# Fitting a helical minibinder to a ubiquitin-like domain

A protein surface that mixes greasy and polar groups poses a double problem. A binder must cover the nonpolar patches while offering partners to the charges and hydrogen-bonding groups that it takes away from water. The site here, on a ubiquitin-like domain-containing protein from Sphaeropleales, is such a surface: strands and loops place leucines, a phenylalanine and a proline among arginines, a histidine and exposed backbone.

Target sequence: MIQLRLRHPNGDIGPFEVVESLTISQVKEVTFSQWPTEGPLSKENPTSASELRILCAGKFLENGKQLKDYRKEMGDPDAGAVVTMHVLVRPAAAGKAAAKDADDAAKQKSGCGCVIC

Starting binder, 67 residues: SMTFADLGMTKEEIIEILEYFRTFLKIQFAGQPEAIRMVKEIERVLRSGSDEELIRAYLLGKPIVLQ

The two are predicted to dock like this:
């Protein structure tokens, strides 16, 4: 378990506790579910988790990969460490070319594979 | 010289990150002379920079914005 803090120019989200086996898609779902409804960051309100892009160590993280696949980028964190990443909000229409692995908007509710898989 | 492939990134990804750096510097470092200079350089590079200049701007901004 690590603690994940997502930095944005208008404010931070988290930290929140995550297991490293989460996929990047699942991290986006958690981040979206915790998006603030007030303050400067609420003005960047994404319409779905798929509009989020996560940067770690200057690289965009791929939806199908797991956090543990990026341990080097995270600096090989100890258990319970706070890992800081960056999050961007990118409307699906504007980001179509770069979002080759984009998930369907219907997946933004945290139900994808977490019970059965 | 370094290429986009050497970084494992596309040109489009570098451009997107540079736009993020610009926004981050404008908001989080507002009014600081160093940030103003960096924003101007990033804007120049986004407008008319070579691939090498894009990569260099990314590498310079990374430790400042993406600790």
């Amino acid at each position: 378990m690590i603690q994940l803090r997502l930095r944005h120019p208008n404010g931070d989200i988290g930290p929140f506790e995550v297991v490293e086996s989460l996929t990047i898609s699942q991290v986006k779902e958690v981040t979206f579910s915790q998006w603030p409804t007030e303050g400067p960051l609420s003005k960047e309100n994404p319409t779905s988790a798929s509009e989020l892009r996560i940067l770690c160590a200057g690289k965009f993280l791929e939806n199908g990969k797991q956090l543990k696949d990026y341990r080097k980028e995270m600096g090989d964190p100890d258990a319970g460490a706070v890992v800081t990443m960056h999050v961007l909000v990118r409307p699906a229409a504007a980001g179509k070319a770069a979002a080759k692995d984009a998930d369907d908007a219907a997946k933004q509710k945290s139900g994808c594979g977490c019970v059965i898989c | 010289s370094m290429t986009f492939a050497d970084l494992g990134m596309t040109k489009e990804e570098i451009i997107e990150i540079l736009e993020y750096f610009r926004t981050f510097l404008k908001i989080q470092f507002a009014g600081q002379p160093e940030a103003i200079r960096m924003v101007k350089e990033i804007e120049r590079v986004l407008r008319s920079g070579s691939d090498e200049e894009l990569i260099r701007a990314y590498l310079l901004g990374k430790p400042i914005v993406l600790q």

All structures and effects on binding described here come from computational prediction, and none from laboratory measurement.

The binder's helix 1 lies across target P9, L55, F60, H86 and L88 and reaches target R53 and R90. Its helix 3 sits by target G58 and H86. Each trial mutates the best binder so far, called the reference, and is compared with it.

## Trial 1: K62→E

K62→E, in helix 3, is predicted to be harmful. The lysine rests against target G58, whereas the glutamate variant cannot be placed on the target with confidence. One possible reason is that a negative charge sits poorly near the loop's backbone carbonyls. The starting design remains the reference.

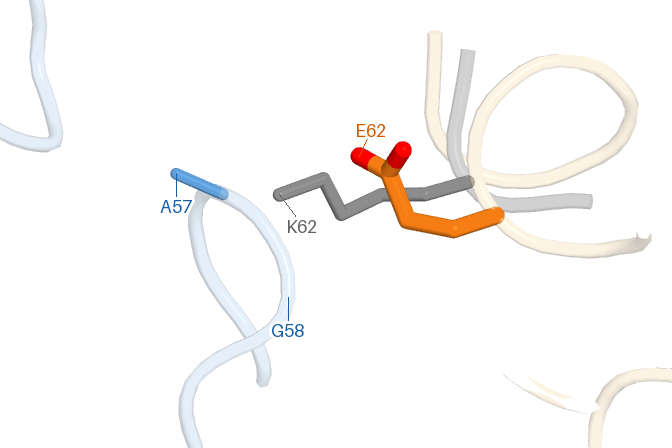
K62→E beside target A57 and G58, with the old side chain in gray, the new one in orange and target residues in blue. Throughout, dashed lines are the polar contacts of just the one model drawn; a bond that most other predictions lack is treated as absent in the text.

## Trial 2: T23→A and L66→D

With T23→A in helix 1 and L66→D in helix 3, predicted affinity rises. T23 packs against target P9, which alanine only grazes. L66 lies on target L55 and H86, and aspartate trades this packing for a hydrogen bond to H86.

Nearby, binder Y20 gains contact with target L55, binder F24 meets target H8, and binder Q28 hydrogen-bonds to target R7. Binder E16 stops packing against target R90. The smaller side chains may let the helices settle differently, but neither mutation can be credited alone. Both enter the reference.

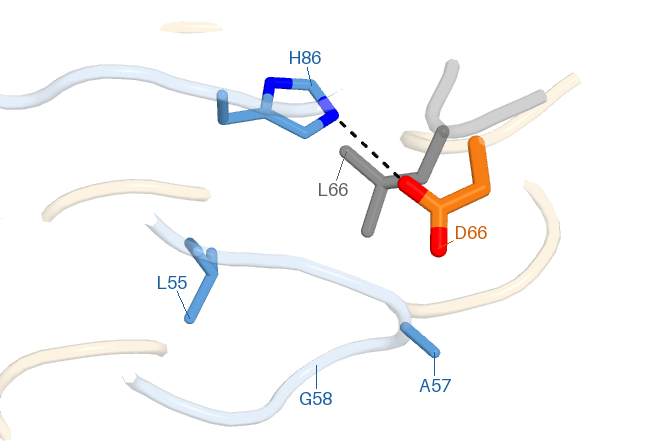
L66→D with target L55, A57, G58 and H86.

## Trial 3: A30→P

Predicted binding is weaker after A30→P, in a binder loop. Neither residue touches the target consistently, so contacts do not explain the result. Proline restricts the backbone and might distort the loop. Alanine stays.

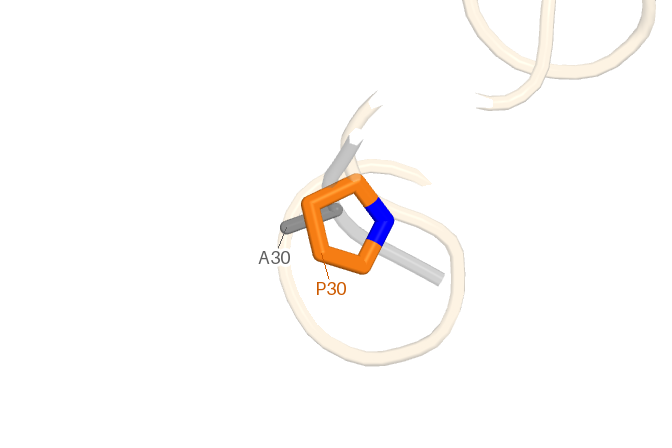
A30→P, with no target residue close enough to be drawn.

## Trial 4: Y20→F

The modelled interface deteriorates sharply with Y20→F in helix 1. Both rings pack against target P9, L55, H86 and L88, but only tyrosine hydrogen-bonds to H86 and to the backbone of target R7. Binder D66 also loses its bond to H86.

Because the two residues differ by a single hydroxyl, this is a clean comparison. It suggests that covering this patch is insufficient unless the polar groups within it also find partners. Y20 is retained.

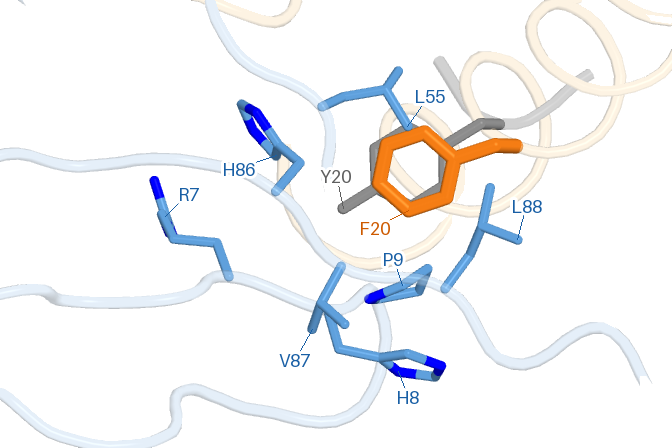
Y20→F among target R7, H8, P9, L55, H86, V87 and L88.

## Trial 5: E13→D

E13→D, in helix 1, is predicted to be helpful. Glutamate only brushes target F60, while aspartate packs against it and forms a salt bridge with target R53. At target P9, binder A23 gains packing and binder Q28 loses it.

The charge is unchanged, so geometry is the likely cause: a side chain shorter by one methylene appears to present its carboxylate better to the arginine. D13 joins the reference.

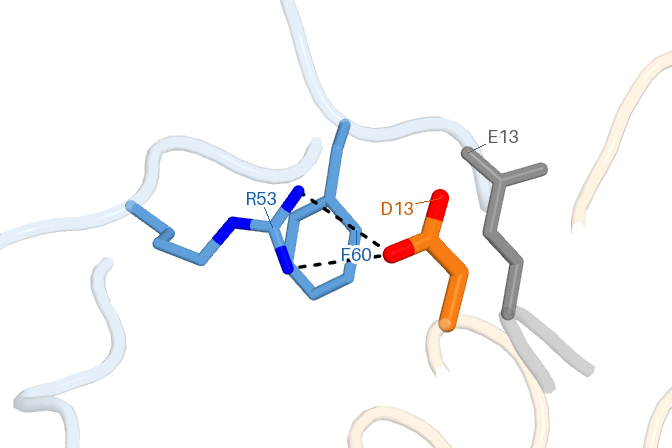
E13→D beside target R53 and F60.

## Trial 6: I17→L

Predicted affinity falls steeply with I17→L in helix 1. Both isomers pack against target L55 and F60, but binder D66 abandons target H86 for target A57 and the backbone of G58. Moving the branch point of the side chain may alter how the binder sits, with consequences for the other helix. I17 stays.

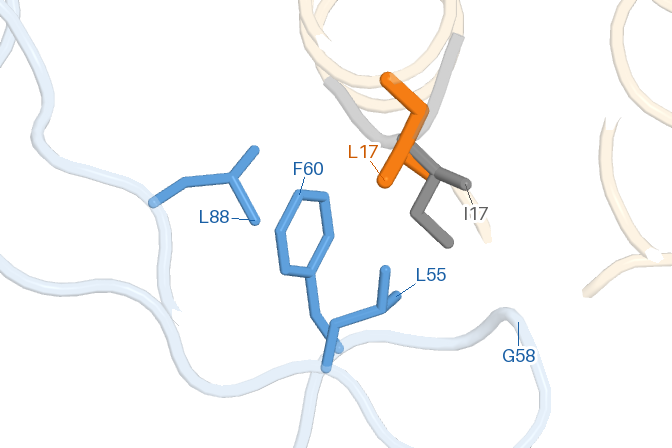
I17→L with target L55, G58, F60 and L88.

## Trial 7: D13→E and A23→L

The pair D13→E and A23→L, both in helix 1, is far inferior by the score. E13 touches target F60 but lacks the salt bridge to target R53. L23 contacts target P9, as alanine does, and binder D66 slips from target H86 toward A57.

Trial 5 already shows a preference for aspartate at position 13. The larger gap here suggests that leucine adds a cost, perhaps by crowding the proline. Neither mutation is kept.

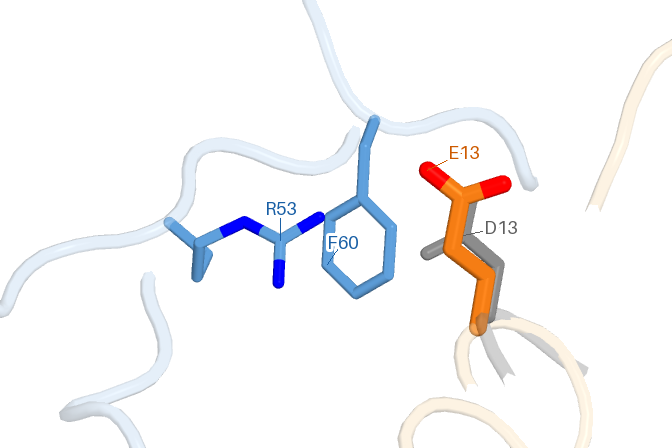
D13→E beside target R53 and F60.

## Trial 8: I17→F

I17→F is predicted to be very harmful. Isoleucine fits against target L55 and F60, but with phenylalanine no reliable binding arrangement emerges. The ring may be too bulky. Taken with the leucine variant, this implies that position 17 requires a particular shape as well as a nonpolar surface. The reference is unchanged.

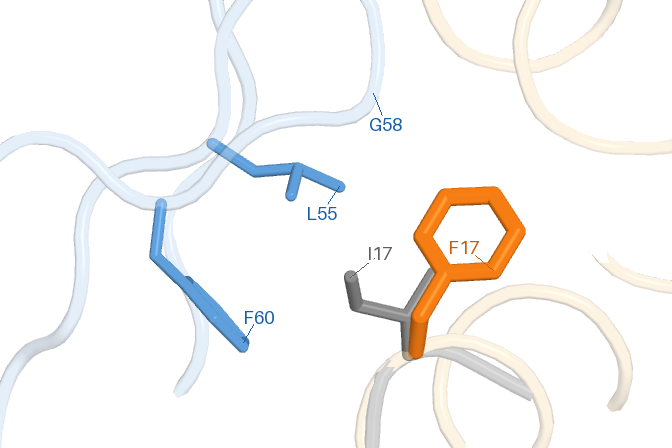
I17→F, laid onto the earlier design's pose, with target L55, G58 and F60.

## Trial 9: E12→D and K62→Y

Combining E12→D in helix 1 with K62→Y in helix 3 makes predicted binding much weaker. Position 12 has no lasting target contact in either form. Y62 keeps the lysine's contact with target G58 and adds target A57, so the contacts do not account for the decline. The lost positive charge or aspartate's poorer helix propensity could contribute. Both mutations are dropped.

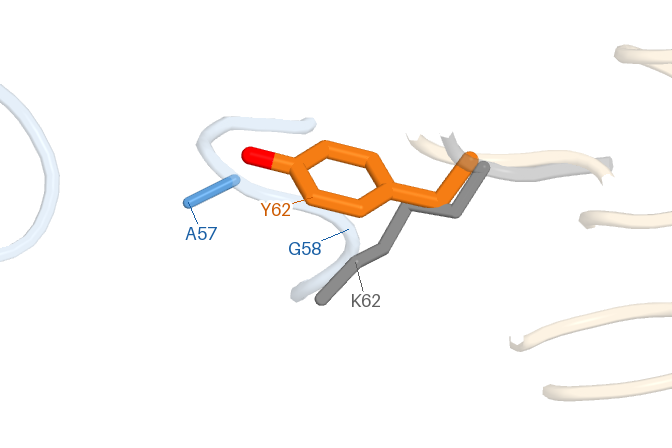
K62→Y beside target A57 and G58.

## Trial 10: I27→R and K62→R

The modelled interface improves with I27→R in helix 1 and K62→R in helix 3. R27 packs against target P9, as isoleucine does, and R62 takes over the contact with target G58. The contacts therefore offer no clear explanation. Arginine can pack with its stem while leaving its charged tip in water, which may suit these edges of the site. Both mutations are carried forward, their separate contributions unknown.

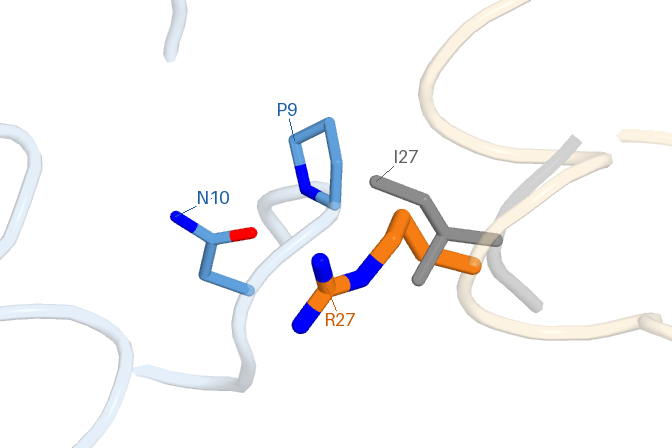
I27→R beside target P9 and N10.

## Trial 11: D66→V

Predicted affinity falls with D66→V. Valine cannot make the aspartate's hydrogen bond to target H86 and instead packs against target A57. The backbone of binder V65 picks up a bond to H86, but this apparently fails to compensate. D66 remains.

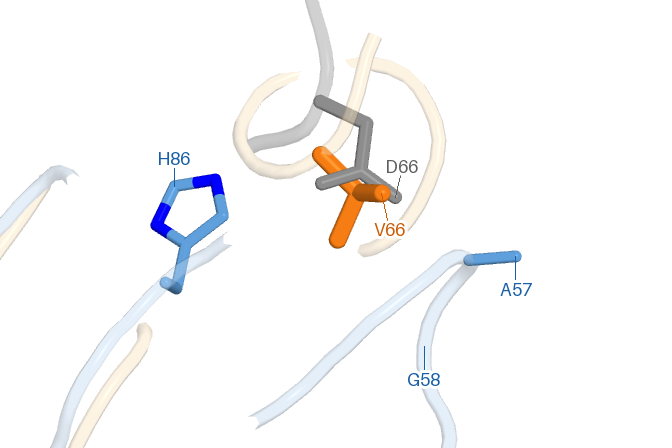
D66→V with target A57, G58 and H86.

## Trial 12: D66→S

D66→S makes predicted binding much weaker. Serine loses the bond to target H86 and scarcely reaches target A57, while the backbone of binder V65 again bonds to H86. Polarity alone is evidently insufficient. Serine may fare so poorly because it supplies neither aspartate's carboxylate nor valine's packing. The reference keeps D66.

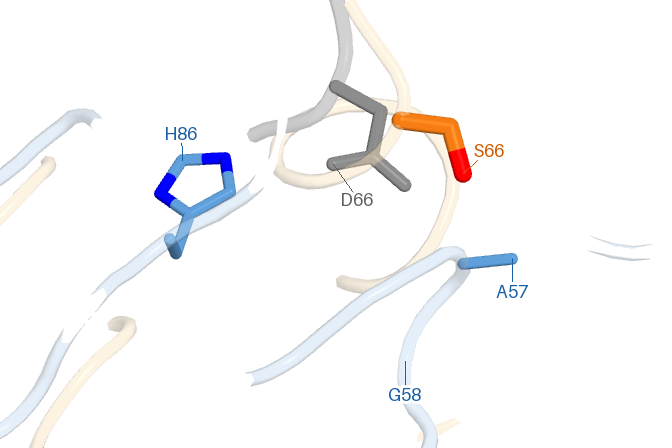
D66→S with target A57, G58 and H86.

## Trial 13: D13→Y and R62→L

Together, D13→Y and R62→L are predicted to be very harmful. In the reference, D13 pairs with target R53 and touches F60, and R62 lies against target G58. The variant has no trustworthy placement on the target. Two charged residues are removed at once, so the damage cannot be assigned to either, and both mutations are discarded.

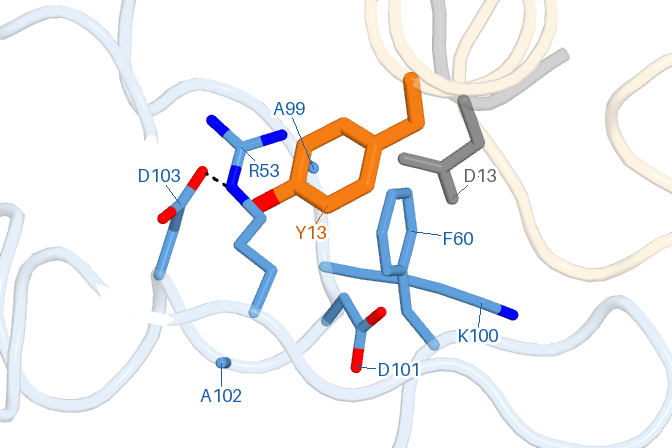
D13→Y with target R53, F60 and A99 through D103.

## Trial 14: F21→Y

F21→Y, in helix 1, is superior by the score. Phenylalanine just grazes target L55, and tyrosine lightly touches both L55 and target G58. Binder E16 also gains packing against target R53. No new hydrogen bond appears, so the cause is uncertain, although a hydroxyl may suit the border between the leucine and the loop. Y21 enters the reference.

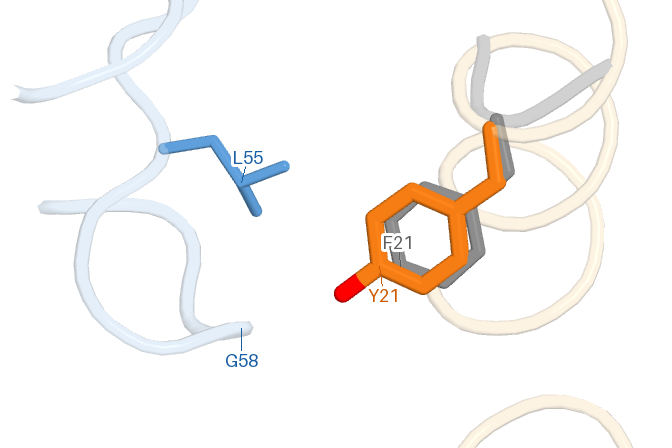
F21→Y beside target L55 and G58.

## Trial 15: Q28→D

With Q28→D in helix 1, the modelled interface deteriorates markedly. Glutamine packs against target P9 and hydrogen-bonds to its backbone. Aspartate gives up both interactions for a salt bridge with target R7. A carboxylate cannot donate a hydrogen bond to a backbone carbonyl, and the new ion pair seems a poor substitute. Q28 stays.

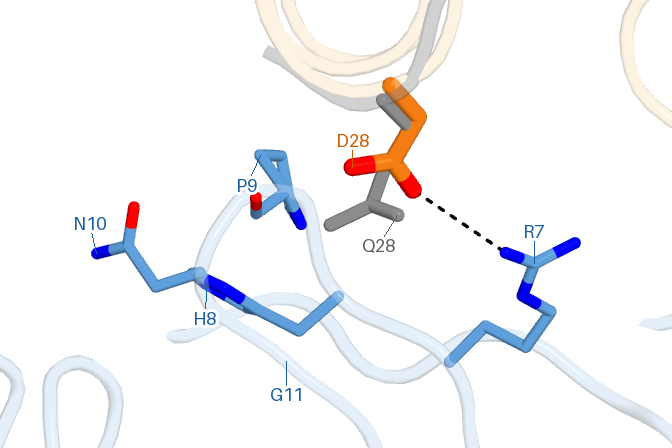
Q28→D with target R7, H8, P9, N10 and G11.

## Trial 16: Q28→N

Predicted binding is weaker with Q28→N. Asparagine preserves the hydrogen bond to the backbone of target P9 but loses the packing against it, and binder E16 no longer packs against target R53. The penalty is smaller than with aspartate, suggesting that the amide and the length of glutamine both contribute. Q28 is retained.

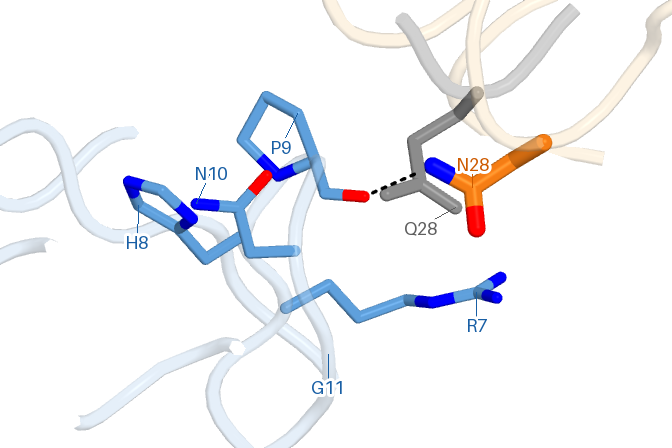
Q28→N with target R7, H8, P9, N10 and G11.

## Trial 17: Y21→I

Y21→I causes a large fall in predicted affinity. Isoleucine loses the tyrosine's light contacts with target L55 and G58, and the surrounding interface rearranges. Binder E16 trades packing on target R53 for L88, binder Y20 trades target L55 for H8, and binder V65 moves onto L55. The bond from binder D66 to target H86 disappears.

An aromatic ring at position 21 may thus support the neighbouring side chains more than its slight contacts imply. Y21 stays.

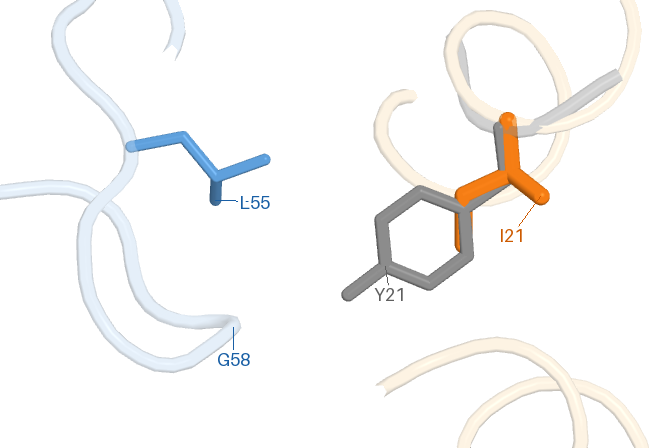
Y21→I beside target L55 and G58.

## Trial 18: D13→N

D13→N is predicted to be harmful. Asparagine is similar in size and still packs against target F60, but it cannot form the salt bridge with target R53. Together with the glutamate comparison, this suggests that position 13 benefits from both a negative charge and a short side chain. D13 is kept.

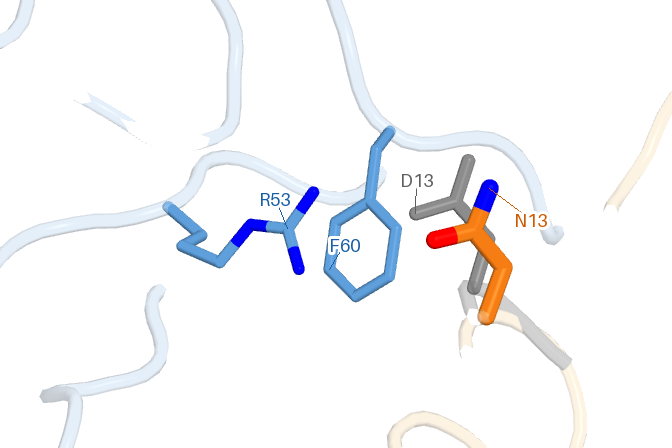
D13→N beside target R53 and F60.

## The resulting design

The best design is the reference established in trial 14, carrying E13→D, F21→Y, T23→A, I27→R, K62→R and L66→D. Its predicted binding is much stronger than that of the starting design, and its interface is modelled with confidence.

Final binder: SMTFADLGMTKEDIIEILEYYRAFLKRQFAGQPEAIRMVKEIERVLRSGSDEELIRAYLLGRPIVDQ

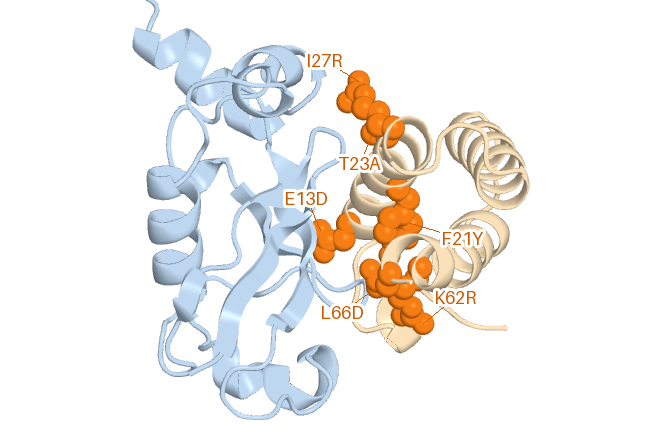
The whole final complex, with the target in pale blue, the binder in pale orange and side chains that differ from the start as orange spheres.

## What this target wants from a binder

At the centre, the predictions favor a precise nonpolar fit with its polar groups satisfied. Binder I17 fits target L55 and F60, while binder Y20 covers target P9, L55, H86 and L88 and hydrogen-bonds to H86 and the R7 backbone. Binder D66 gives H86 another partner, and this bond is missing in several of the poorest variants. An aromatic residue at binder position 21, preferably tyrosine, appears to support the arrangement.

At one end, the predictions favor acids facing the target's arginines: binder D13 pairs with R53, and E16 with R53 and R90. At the other, binder A23, F24, R27 and Q28 surround target P9, with Q28 bonding to its backbone and R27, in the final model, to target N10. Helix 3 meets target G58 through Y58 and a long, positive side chain at position 62. Binder E16, F24 and Y58 are never varied, and A23, R27 and R62 arrive in paired mutations, so their individual value is less certain.

The predictions disfavor removing the hydroxyl of binder Y20, reshaping I17, shortening Q28, replacing the ring at 21 with isoleucine, and lengthening or neutralizing D13. They also argue against valine or serine at binder position 66, glutamate at 62, proline at 30 and, more tentatively, bulk at 23.